# Mutating an antibody Fv against the sulfur relay protein DsrH

The starting design was an antibody Fv directed at the sulfur relay protein DsrH from *Thalassotalea*. All structures and outcomes described here came from computational prediction, and no binding was measured.

Target sequence: MSTLHLIRGSALNNNFDHYQSLVSVDDDVILMDDGCYNVNILWLATLSTNRIFVVTEHMQARGLTVPEGVMEITAKQLPKQLFKHTNNITWT

Starting design: VH: QVQLVQSGAEVKKPGSSVKVSCKASGGSFRLNAIGWVRQAPGQGLEWVGSVFPLFDRTNYARKFQGRVTITADKSSNIAYMELTSLRFEDTAVYYCARWLIVTGYNKNDPSDQTKAVWGQGTTVTVSS VL: QSALTQPPSASGSPGQSVTISCTGTYNDGTRIVATSWYQQHAGKVPKLMIFEAKYRPSGVPDRFSGSKSGNTASLTVSGLQAEDEADYYCSSLALGLREIVFGGGTKLTVL

A model of the two together, with the target as the first chain:
Amino acid sequence: MSTLHLIRGSALNNNFDHYQSLVSVDDDVILMDDGCYNVNILWLATLSTNRIFVVTEHMQARGLTVPEGVMEITAKQLPKQLFKHTNNITWT
Amino acid sequence: QVQLVQSGAEVKKPGSSVKVSCKASGGSFRLNAIGWVRQAPGQGLEWVGSVFPLFDRTNYARKFQGRVTITADKSSNIAYMELTSLRFEDTAVYYCARWLIVTGYNKNDPSDQTKAVWGQGTTVTVSS
Amino acid sequence: QSALTQPPSASGSPGQSVTISCTGTYNDGTRIVATSWYQQHAGKVPKLMIFEAKYRPSGVPDRFSGSKSGNTASLTVSGLQAEDEADYYCSSLALGLREIVFGGGTKLTVL
Repeated sequence: MSTLHLIRGSALNNNFDHYQSLVSVDDDVILMDDGCYNVNILWLATLSTNRIFVVTEHMQARGLTVPEGVMEITAKQLPKQLFKHTNNITWT
Repeated sequence: QVQLVQSGAEVKKPGSSVKVSCKASGGSFRLNAIGWVRQAPGQGLEWVGSVFPLFDRTNYARKFQGRVTITADKSSNIAYMELTSLRFEDTAVYYCARWLIVTGYNKNDPSDQTKAVWGQGTTVTVSS
Repeated sequence: QSALTQPPSASGSPGQSVTISCTGTYNDGTRIVATSWYQQHAGKVPKLMIFEAKYRPSGVPDRFSGSKSGNTASLTVSGLQAEDEADYYCSSLALGLREIVFGGGTKLTVL
């Protein structure tokens, strides 16, 4: 059983402490919308999963570069990701 | 002009503990990882651990797990590294570094690449 | 033994180019990512020269360049100058191990 974690906002404006401990090795994490500003491979590597994704269009809109170790998905691919997991959590 | 200013040199006996401080001036820890790296005399650089104040997370090198505690006080912009059960091999210069490895940057903000900075170092000597 | 292998020394004459390698050697398929290069003059604190394998921070001369292929990163110093004589360290995140690792360092001598 696995969880999809959707991060849609910046940690500057949100407290993510509770959510970080919920990430397990089989989970996927997607940074999208203003959640893309959280892209930091040092922090992301502290999570229990290596399956970290960013939404390509949202990164491009913000001028953000994608670091090595982070995967890209398109906005069209998001619904398919949602169906891969038994539940999802949006970090707000 | 961001600076990291560390506490002064320490002489410690084996088995004791040391706590080194690192204060940021001209900027905030809030947006940055603070890493601790040591260098024994005549040796290379060795990572001890890091704190991510924005995310309230820490990460330690396995070699130091159980002996090291790294914390940050966001309100005072001071990070701390405490190393316990000191050995002669722990004699080194201990550096704090802001944004030890810089990953991902904003192409629209060129100043984003200039956030990496090292403190002046704190010499810790373990001697009986 | 460092998990990032660098040559212990390198040398070149003024005006030449020198390349320093940094190779991650992991049997378990661990990837190194976020490779950085640091310059350290004798008695000085380290200075970031390259991040994310290939980007220069503001204020670093463009004669310093970096690249990475697989688990091998390279730092190239072109147009060598006397002030380039220093120790150079690579560092990377060992992604699956959640550790920052440093290479053993390379002493660059300008002849």

Numbering runs sequentially along each chain. Binder residues are labelled heavy-chain or light-chain, and unlabelled residues belong to the target.

Heavy-chain CDR-H2 lay across Ala11, Leu12, Leu42, Trp43 and Thr46, while CDR-H3 hydrogen-bonded to the backbone of Ile41, Gly63 and Thr65. The light chain covered Ile41, Leu42 and Ala45, and light-chain Arg31 and Lys68 formed salt bridges with Glu68. This design served as the first lead.

## Heavy-chain R30Q and light-chain L95H

The first trial paired heavy-chain R30Q with light-chain L95H and predicted weaker binding than for the current lead. Heavy-chain Arg30 had only grazed Leu12, whereas light-chain Leu95 had rested against Ile41. The variant could not be placed reliably, so any cost of putting a polar ring beside Ile41 remained an inference.

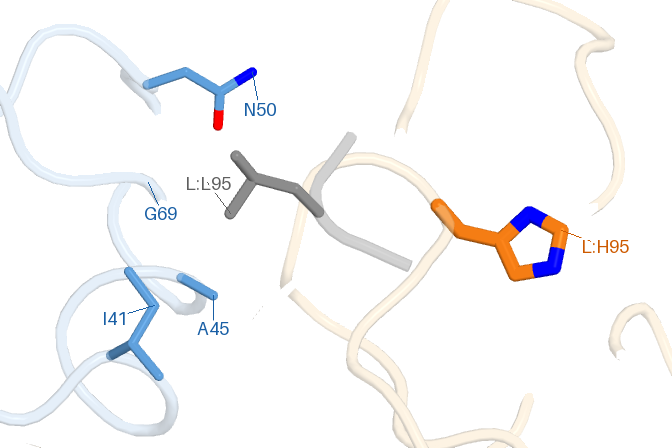
Light-chain L95H near Ile41, with the old side chain gray, the new one orange and target residues blue. Each close-up shows one of several predicted models, with close polar atoms joined by dashes; the text counts only contacts that most of the models share.

## Heavy-chain W99P and T103S

With heavy-chain W99P and T103S, the binder was predicted to bind more tightly. Heavy-chain Ser103 kept the hydrogen bond to the Ile41 backbone and traded contact with Pro67 for Asn40. Heavy-chain Trp99 had skimmed Asn40, and its replacement made no lasting contact. Proline may have shaped CDR-H3, although the two effects were inseparable. Both mutations were carried forward.

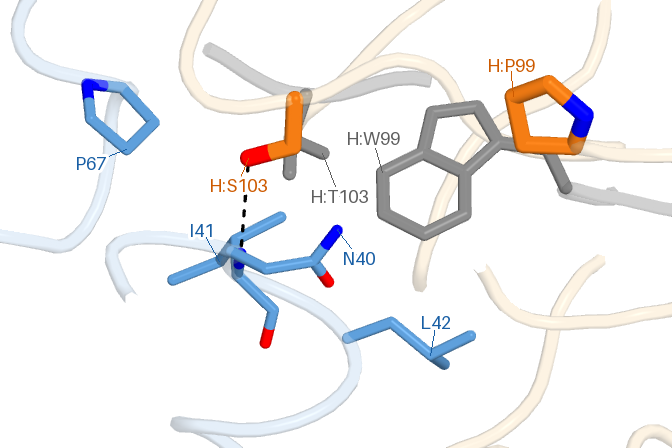
Heavy-chain T103S and W99P with Asn40, Ile41, Leu42 and Pro67.

## Heavy-chain G104K and light-chain Y55R

Introducing heavy-chain G104K and light-chain Y55R sharply lowered predicted binding. Heavy-chain Gly104 had lain near Val39, Leu64 and Thr65, and light-chain Tyr55 against Thr65. Neither long, charged replacement held a contact. The binder shifted, and heavy-chain Ser103 lost its bond to the Ile41 backbone.

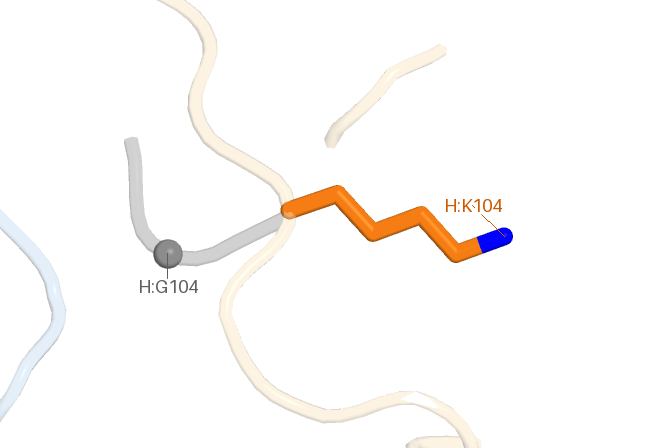
Heavy-chain G104K, with no target residue close enough to be drawn.

## Heavy-chain F55H and light-chain Y55K

Heavy-chain F55H with light-chain Y55K yielded a binder expected to grip far less firmly than the current lead. Heavy-chain Phe55 had nestled among Ala11, Asn38 and Trp43, its backbone bonded to Gln20, but histidine merely brushed Ala11 and Asp17. Light-chain Lys55 replaced packing against Thr65 with a hydrogen bond. The smaller, more polar histidine ring probably suited its largely hydrophobic site poorly.

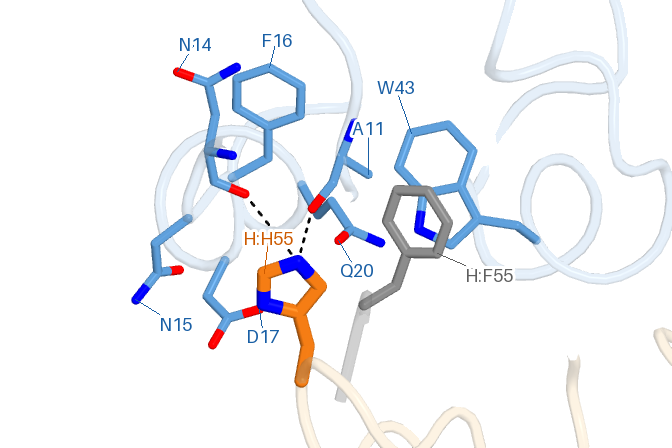
Heavy-chain F55H with Ala11, Phe16, Asp17, Gln20 and Trp43.

## Heavy-chain L31I, S103T, Q113F and K115M

The variant carrying heavy-chain L31I, S103T, Q113F and K115M was predicted to bind much worse, and no dependable complex emerged. Heavy-chain Leu31 had contacted Leu12, and heavy-chain Ser103 had engaged Asn40 and Ile41. The other positions had no stable contacts. Hydrophobic residues there might have disturbed CDR-H3, but the contacts identified no cause.

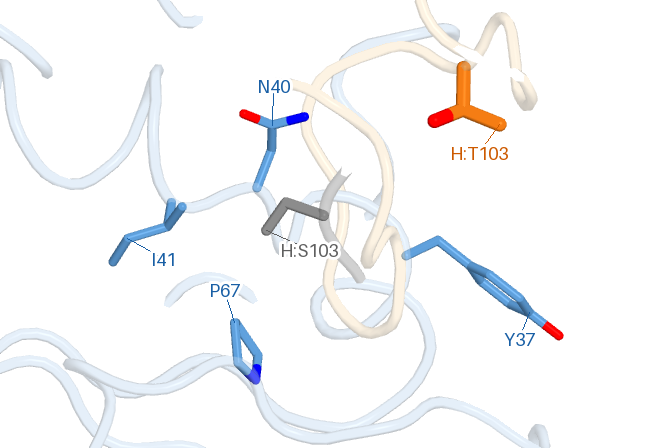
Heavy-chain S103T with Tyr37, Asn40, Ile41 and Pro67.

## Heavy-chain N59P

In the computational screen, heavy-chain N59P was predicted to strengthen binding. Asparagine had only just reached Leu42 and Thr46, whereas proline settled against both, and heavy-chain Phe55 gained contact with Gln20. The nonpolar ring plausibly matched the leucine and the threonine methyl group better than an amide did. This variant became the current lead.

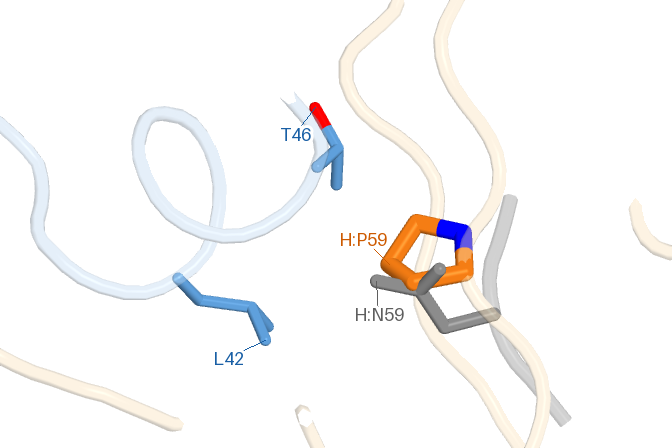
Heavy-chain N59P beside Leu42 and Thr46.

## Heavy-chain F55L and R57T

Against the current lead, heavy-chain F55L with R57T was modelled as weaker. Heavy-chain Leu55 retained Ala11, Phe16 and Trp43 but no longer lay against Gln20 or Asn38. Heavy-chain Thr57 still hydrogen-bonded to Gln20 and reached Thr46, yet lost arginine's bond to the Gln20 backbone. The shorter side chains may have covered this surface less completely.

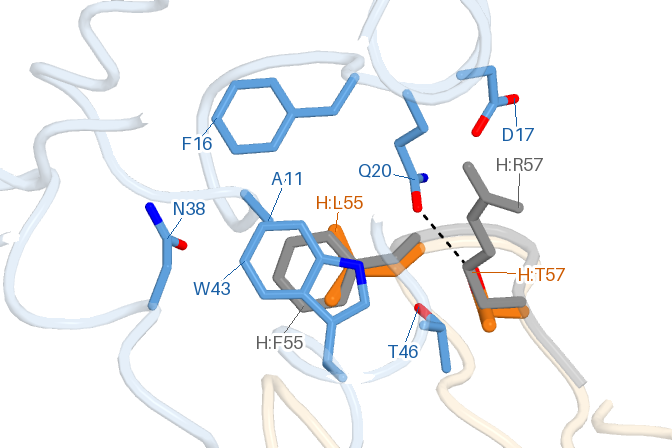
Heavy-chain F55L and R57T with Ala11, Phe16, Gln20, Asn38, Trp43 and Thr46.

## Light-chain L95H

With light-chain L95H alone, the binder was expected to bind far more loosely. Leucine had leaned on Ile41, and the histidine variant found no reliable placement. This trial isolated a mutation from the first and suggested that Ile41 preferred an aliphatic partner here.

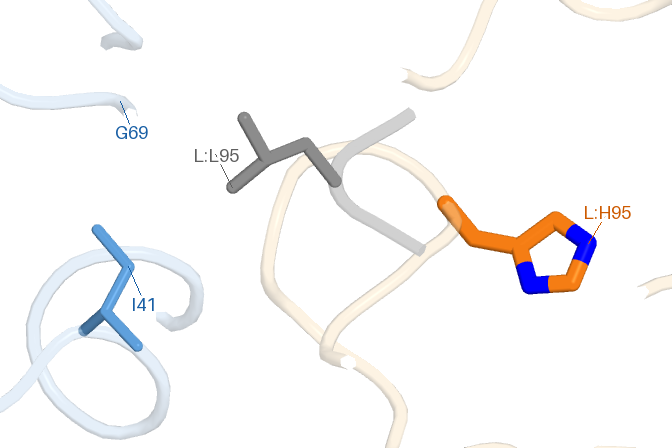
Light-chain L95H with Ile41 and Gly69.

## Heavy-chain F55Y and N106D

Introducing heavy-chain F55Y and N106D left predicted binding essentially intact. Tyrosine preserved most of the phenylalanine contacts and added a hydrogen bond to Asn38, while heavy-chain Asp106 met Leu64 as asparagine had. Both replacements conserved shape, which probably explained their tolerance. The current lead was retained.

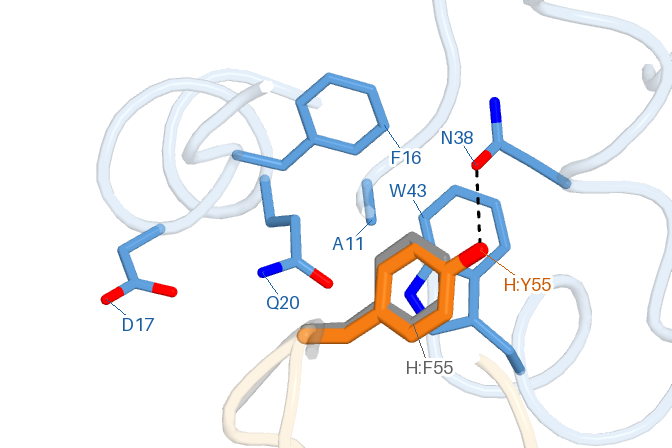
Heavy-chain F55Y with Ala11, Phe16, Gln20, Asn38 and Trp43.

## Heavy-chain G104L

Heavy-chain G104L gave a binder predicted to grip much less firmly, with no credible bound arrangement. Glycine had sat close to Val39, Leu64, Thr65 and Pro67 while scarcely engaging them. This single mutation suggested that the loop needed either the clearance or the backbone freedom of glycine.

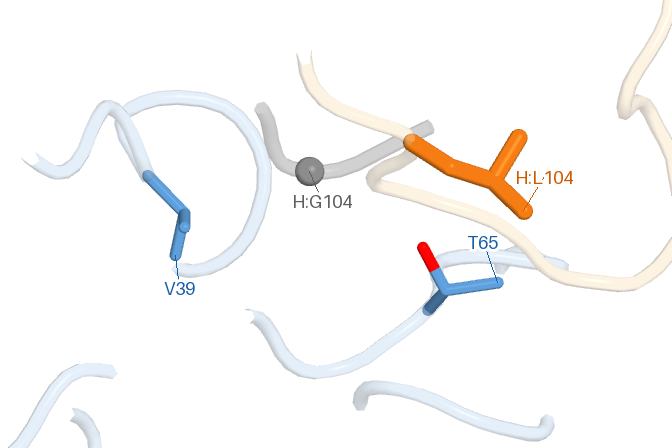
Heavy-chain G104L near Val39 and Thr65.

## Heavy-chain F55D, G104N and Y105I with light-chain E52D

The variant combining heavy-chain F55D, G104N and Y105I with light-chain E52D was computed to bind far worse and could not be positioned with confidence. It put a carboxylate at the aromatic site beside Trp43 and again replaced the glycine. It also altered heavy-chain Tyr105 and light-chain Glu52, both previously hydrogen-bonded to Thr65. Any of these could have contributed.

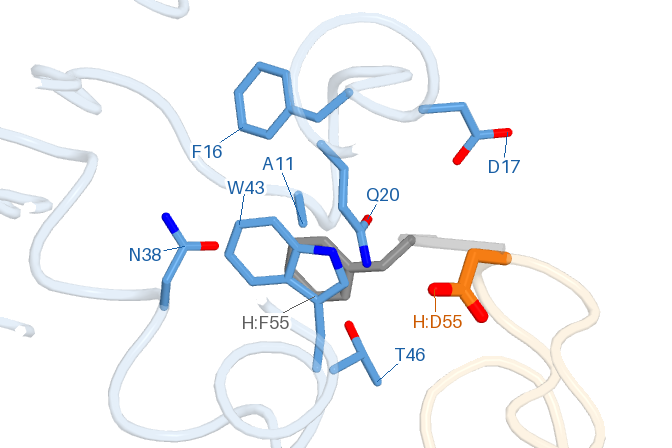
Heavy-chain F55D with Ala11, Phe16, Asp17 and Trp43.

## Heavy-chain D56K, R57Y and K107H with light-chain V33S

Heavy-chain D56K, R57Y and K107H with light-chain V33S were predicted to weaken binding greatly, leaving no trustworthy complex. Lysine might have relieved repulsion between heavy-chain Asp56 and Asp17. However, the trial also replaced heavy-chain Arg57, bonded to Gln20, heavy-chain Lys107, against Gly63 and Thr65, and light-chain Val33, against Ile41 and Glu68. The charge reversal could therefore not be judged separately.

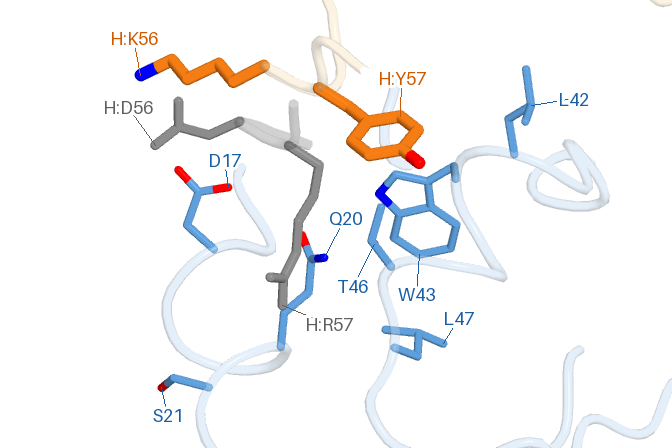
Heavy-chain R57Y and D56K with Asp17, Gln20, Trp43 and Thr46.

## Heavy-chain F52Y, L54Y and N106Q with light-chain R98Q

Relative to the current lead, heavy-chain F52Y, L54Y and N106Q with light-chain R98Q gave weaker predicted binding. The binder moved, and heavy-chain Tyr52 met Thr46 instead of Asn40, Leu42 and Trp43. Heavy-chain Tyr54 kept Leu12, while heavy-chain Gln106 left Leu64 to bond with the Thr65 backbone. Light-chain Gln98 bonded to Ser48 in place of the Ala45 and Leu47 backbone. The new bonds apparently did not compensate for the disrupted aromatic packing.

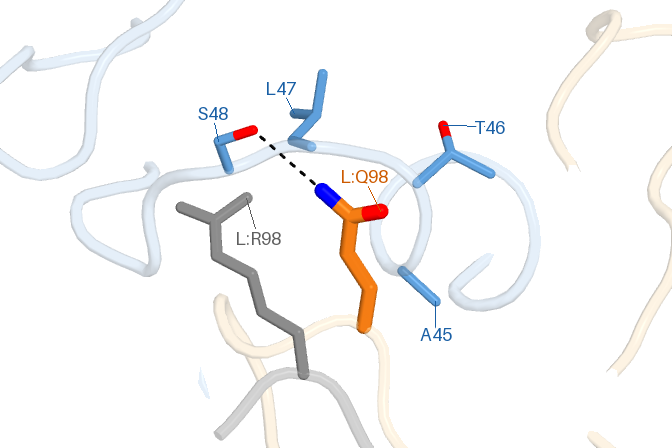
Light-chain R98Q with Ala45, Thr46, Leu47 and Ser48.

## Heavy-chain S103T and K107P

With heavy-chain S103T and K107P, the binder was modelled as binding much more loosely. Heavy-chain Thr103 still touched Ile41 but lost the hydrogen bond to its backbone. Heavy-chain Pro107 lost the backbone pairing with Gly63 and only grazed Leu64. Proline lacks an amide hydrogen and restricts the backbone, making it the likelier cause, particularly as threonine had bonded to Ile41 in the starting design.

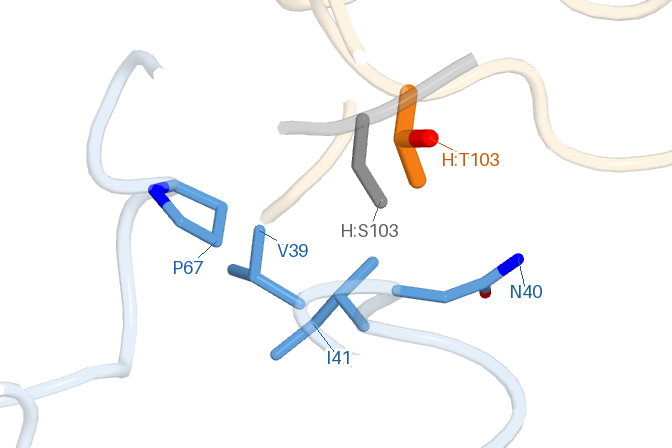
Heavy-chain S103T with Val39, Asn40, Ile41 and Pro67.

## Heavy-chain R30D, L31I and D56N with light-chain A34S

Introducing heavy-chain R30D, L31I and D56N with light-chain A34S raised predicted binding. Heavy-chain Asn56 hydrogen-bonded to Asp17, replacing a like-charge pairing. Heavy-chain Ile31 engaged Leu12 and Asn38, where leucine had ceased to hold a contact. Heavy-chain Asp30 and light-chain Ser34 remained peripheral, near Leu12 and Ile41 respectively. Relief of repulsion was a plausible but unisolated explanation, and all four mutations entered the current lead.

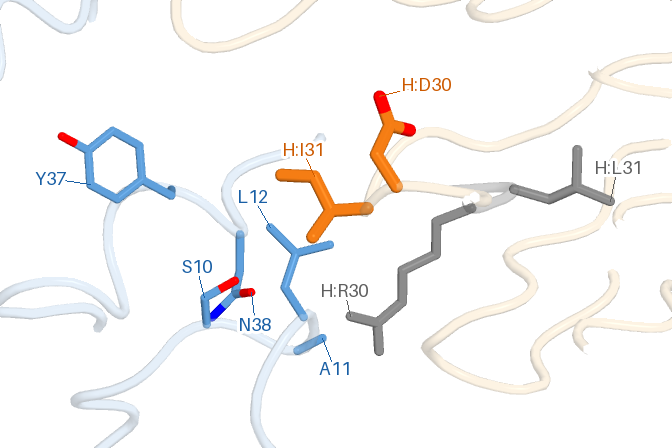
Heavy-chain L31I and R30D with Ala11, Leu12, Tyr37 and Asn38.

## Heavy-chain I31L and V102P

Heavy-chain I31L with V102P produced a binder expected to grip more firmly than the current lead. The restored leucine kept Leu12 and exchanged Asn38 for Ala11 and Tyr37. Neither valine nor proline held a target contact, but neighbouring heavy-chain Ser103 regained Asn40. Better hydrophobic fit, a stiffer CDR-H3 or both could have been responsible. The pair was carried forward.

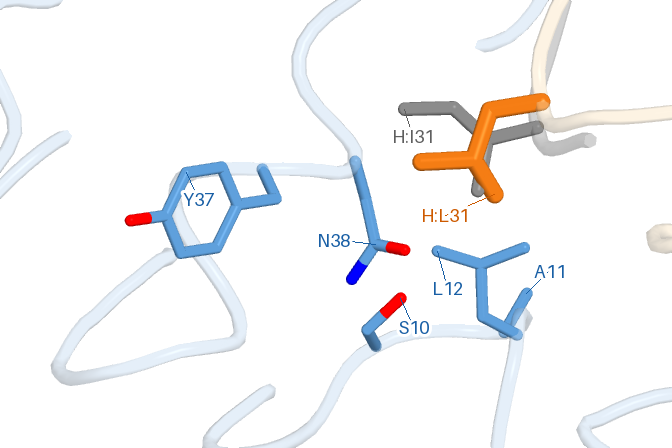
Heavy-chain I31L with Ala11, Leu12, Tyr37 and Asn38.

## Light-chain R31Y

The light-chain R31Y variant was predicted to bind about as well as the current lead. Tyrosine replaced the salt bridge to Glu68 with a hydrogen bond and packing, while light-chain Val33 and Leu95 lost contact with Ile41. A positive charge thus seemed dispensable here, although the mutation was not adopted.

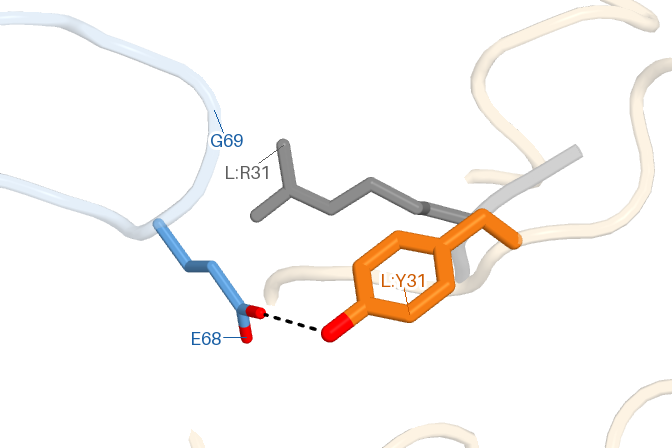
Light-chain R31Y with Glu68 and Gly69.

## Heavy-chain S50Y, S103R and G104L with light-chain L95Q

Heavy-chain S50Y, S103R and G104L with light-chain L95Q were predicted to weaken binding severely. Heavy-chain Tyr50 pressed against Leu42, which serine had skimmed, and heavy-chain Leu104 met Thr65. Heavy-chain Arg103 gave up Asn40 and the Ile41 backbone bond for Pro67, while light-chain Gln95 left Ile41 for Asn50 and Gly69. The new contacts apparently could not replace those at Ile41, and heavy-chain G104L had already fared poorly alone.

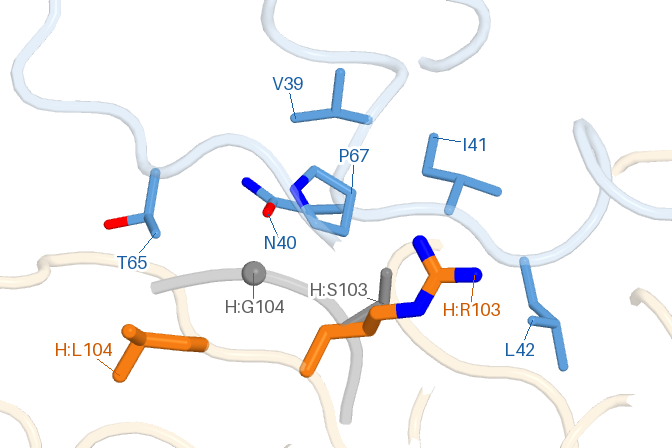
Heavy-chain S103R and G104L with Val39, Asn40, Ile41, Thr65 and Pro67.

## The final design and the target's preferences

The best design was the lead established by heavy-chain I31L and V102P. It differed from the start by heavy-chain R30D, D56N, N59P, W99P, V102P and T103S and light-chain A34S. Its interface was confidently modelled, and its predicted binding was far stronger.

Final design: VH: QVQLVQSGAEVKKPGSSVKVSCKASGGSFDLNAIGWVRQAPGQGLEWVGSVFPLFNRTPYARKFQGRVTITADKSSNIAYMELTSLRFEDTAVYYCARPLIPSGYNKNDPSDQTKAVWGQGTTVTVSS VL: QSALTQPPSASGSPGQSVTISCTGTYNDGTRIVSTSWYQQHAGKVPKLMIFEAKYRPSGVPDRFSGSKSGNTASLTVSGLQAEDEADYYCSSLALGLREIVFGGGTKLTVL

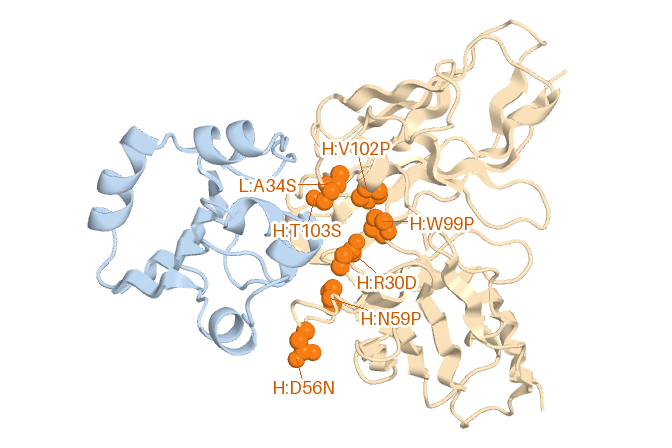
The final complex, with the target pale blue, the binder pale orange and side chains that differ from the start as orange spheres.

The predictions favored hydrophobic cover of Ala11, Leu12, Ile41, Leu42 and Trp43. This came chiefly from heavy-chain Leu31 and Phe52, phenylalanine or tyrosine at heavy-chain position 55, and light-chain Leu95. Heavy-chain Pro59, against Leu42 and Thr46, was the only gain traced to a single mutation.

Around this core, the favored designs placed a neutral amide at heavy-chain position 56 opposite Asp17, heavy-chain Arg57 across Gln20 and Thr46, and light-chain Arg98 at the backbone of Ala45 and Leu47. Glu68 accepted arginine or tyrosine at light-chain position 31. CDR-H3 fared best with a small hydroxyl residue at heavy-chain position 103, glycine at 104, and intact backbone pairing from heavy-chain Tyr105 and Lys107 to Thr65 and Gly63.

The predictions argued most directly against leucine at heavy-chain position 104 and histidine at light-chain position 95. Less certainly, because they appeared only in combinations, they disfavored other replacements of that glycine, histidine or aspartate at heavy-chain position 55, and proline at heavy-chain position 107.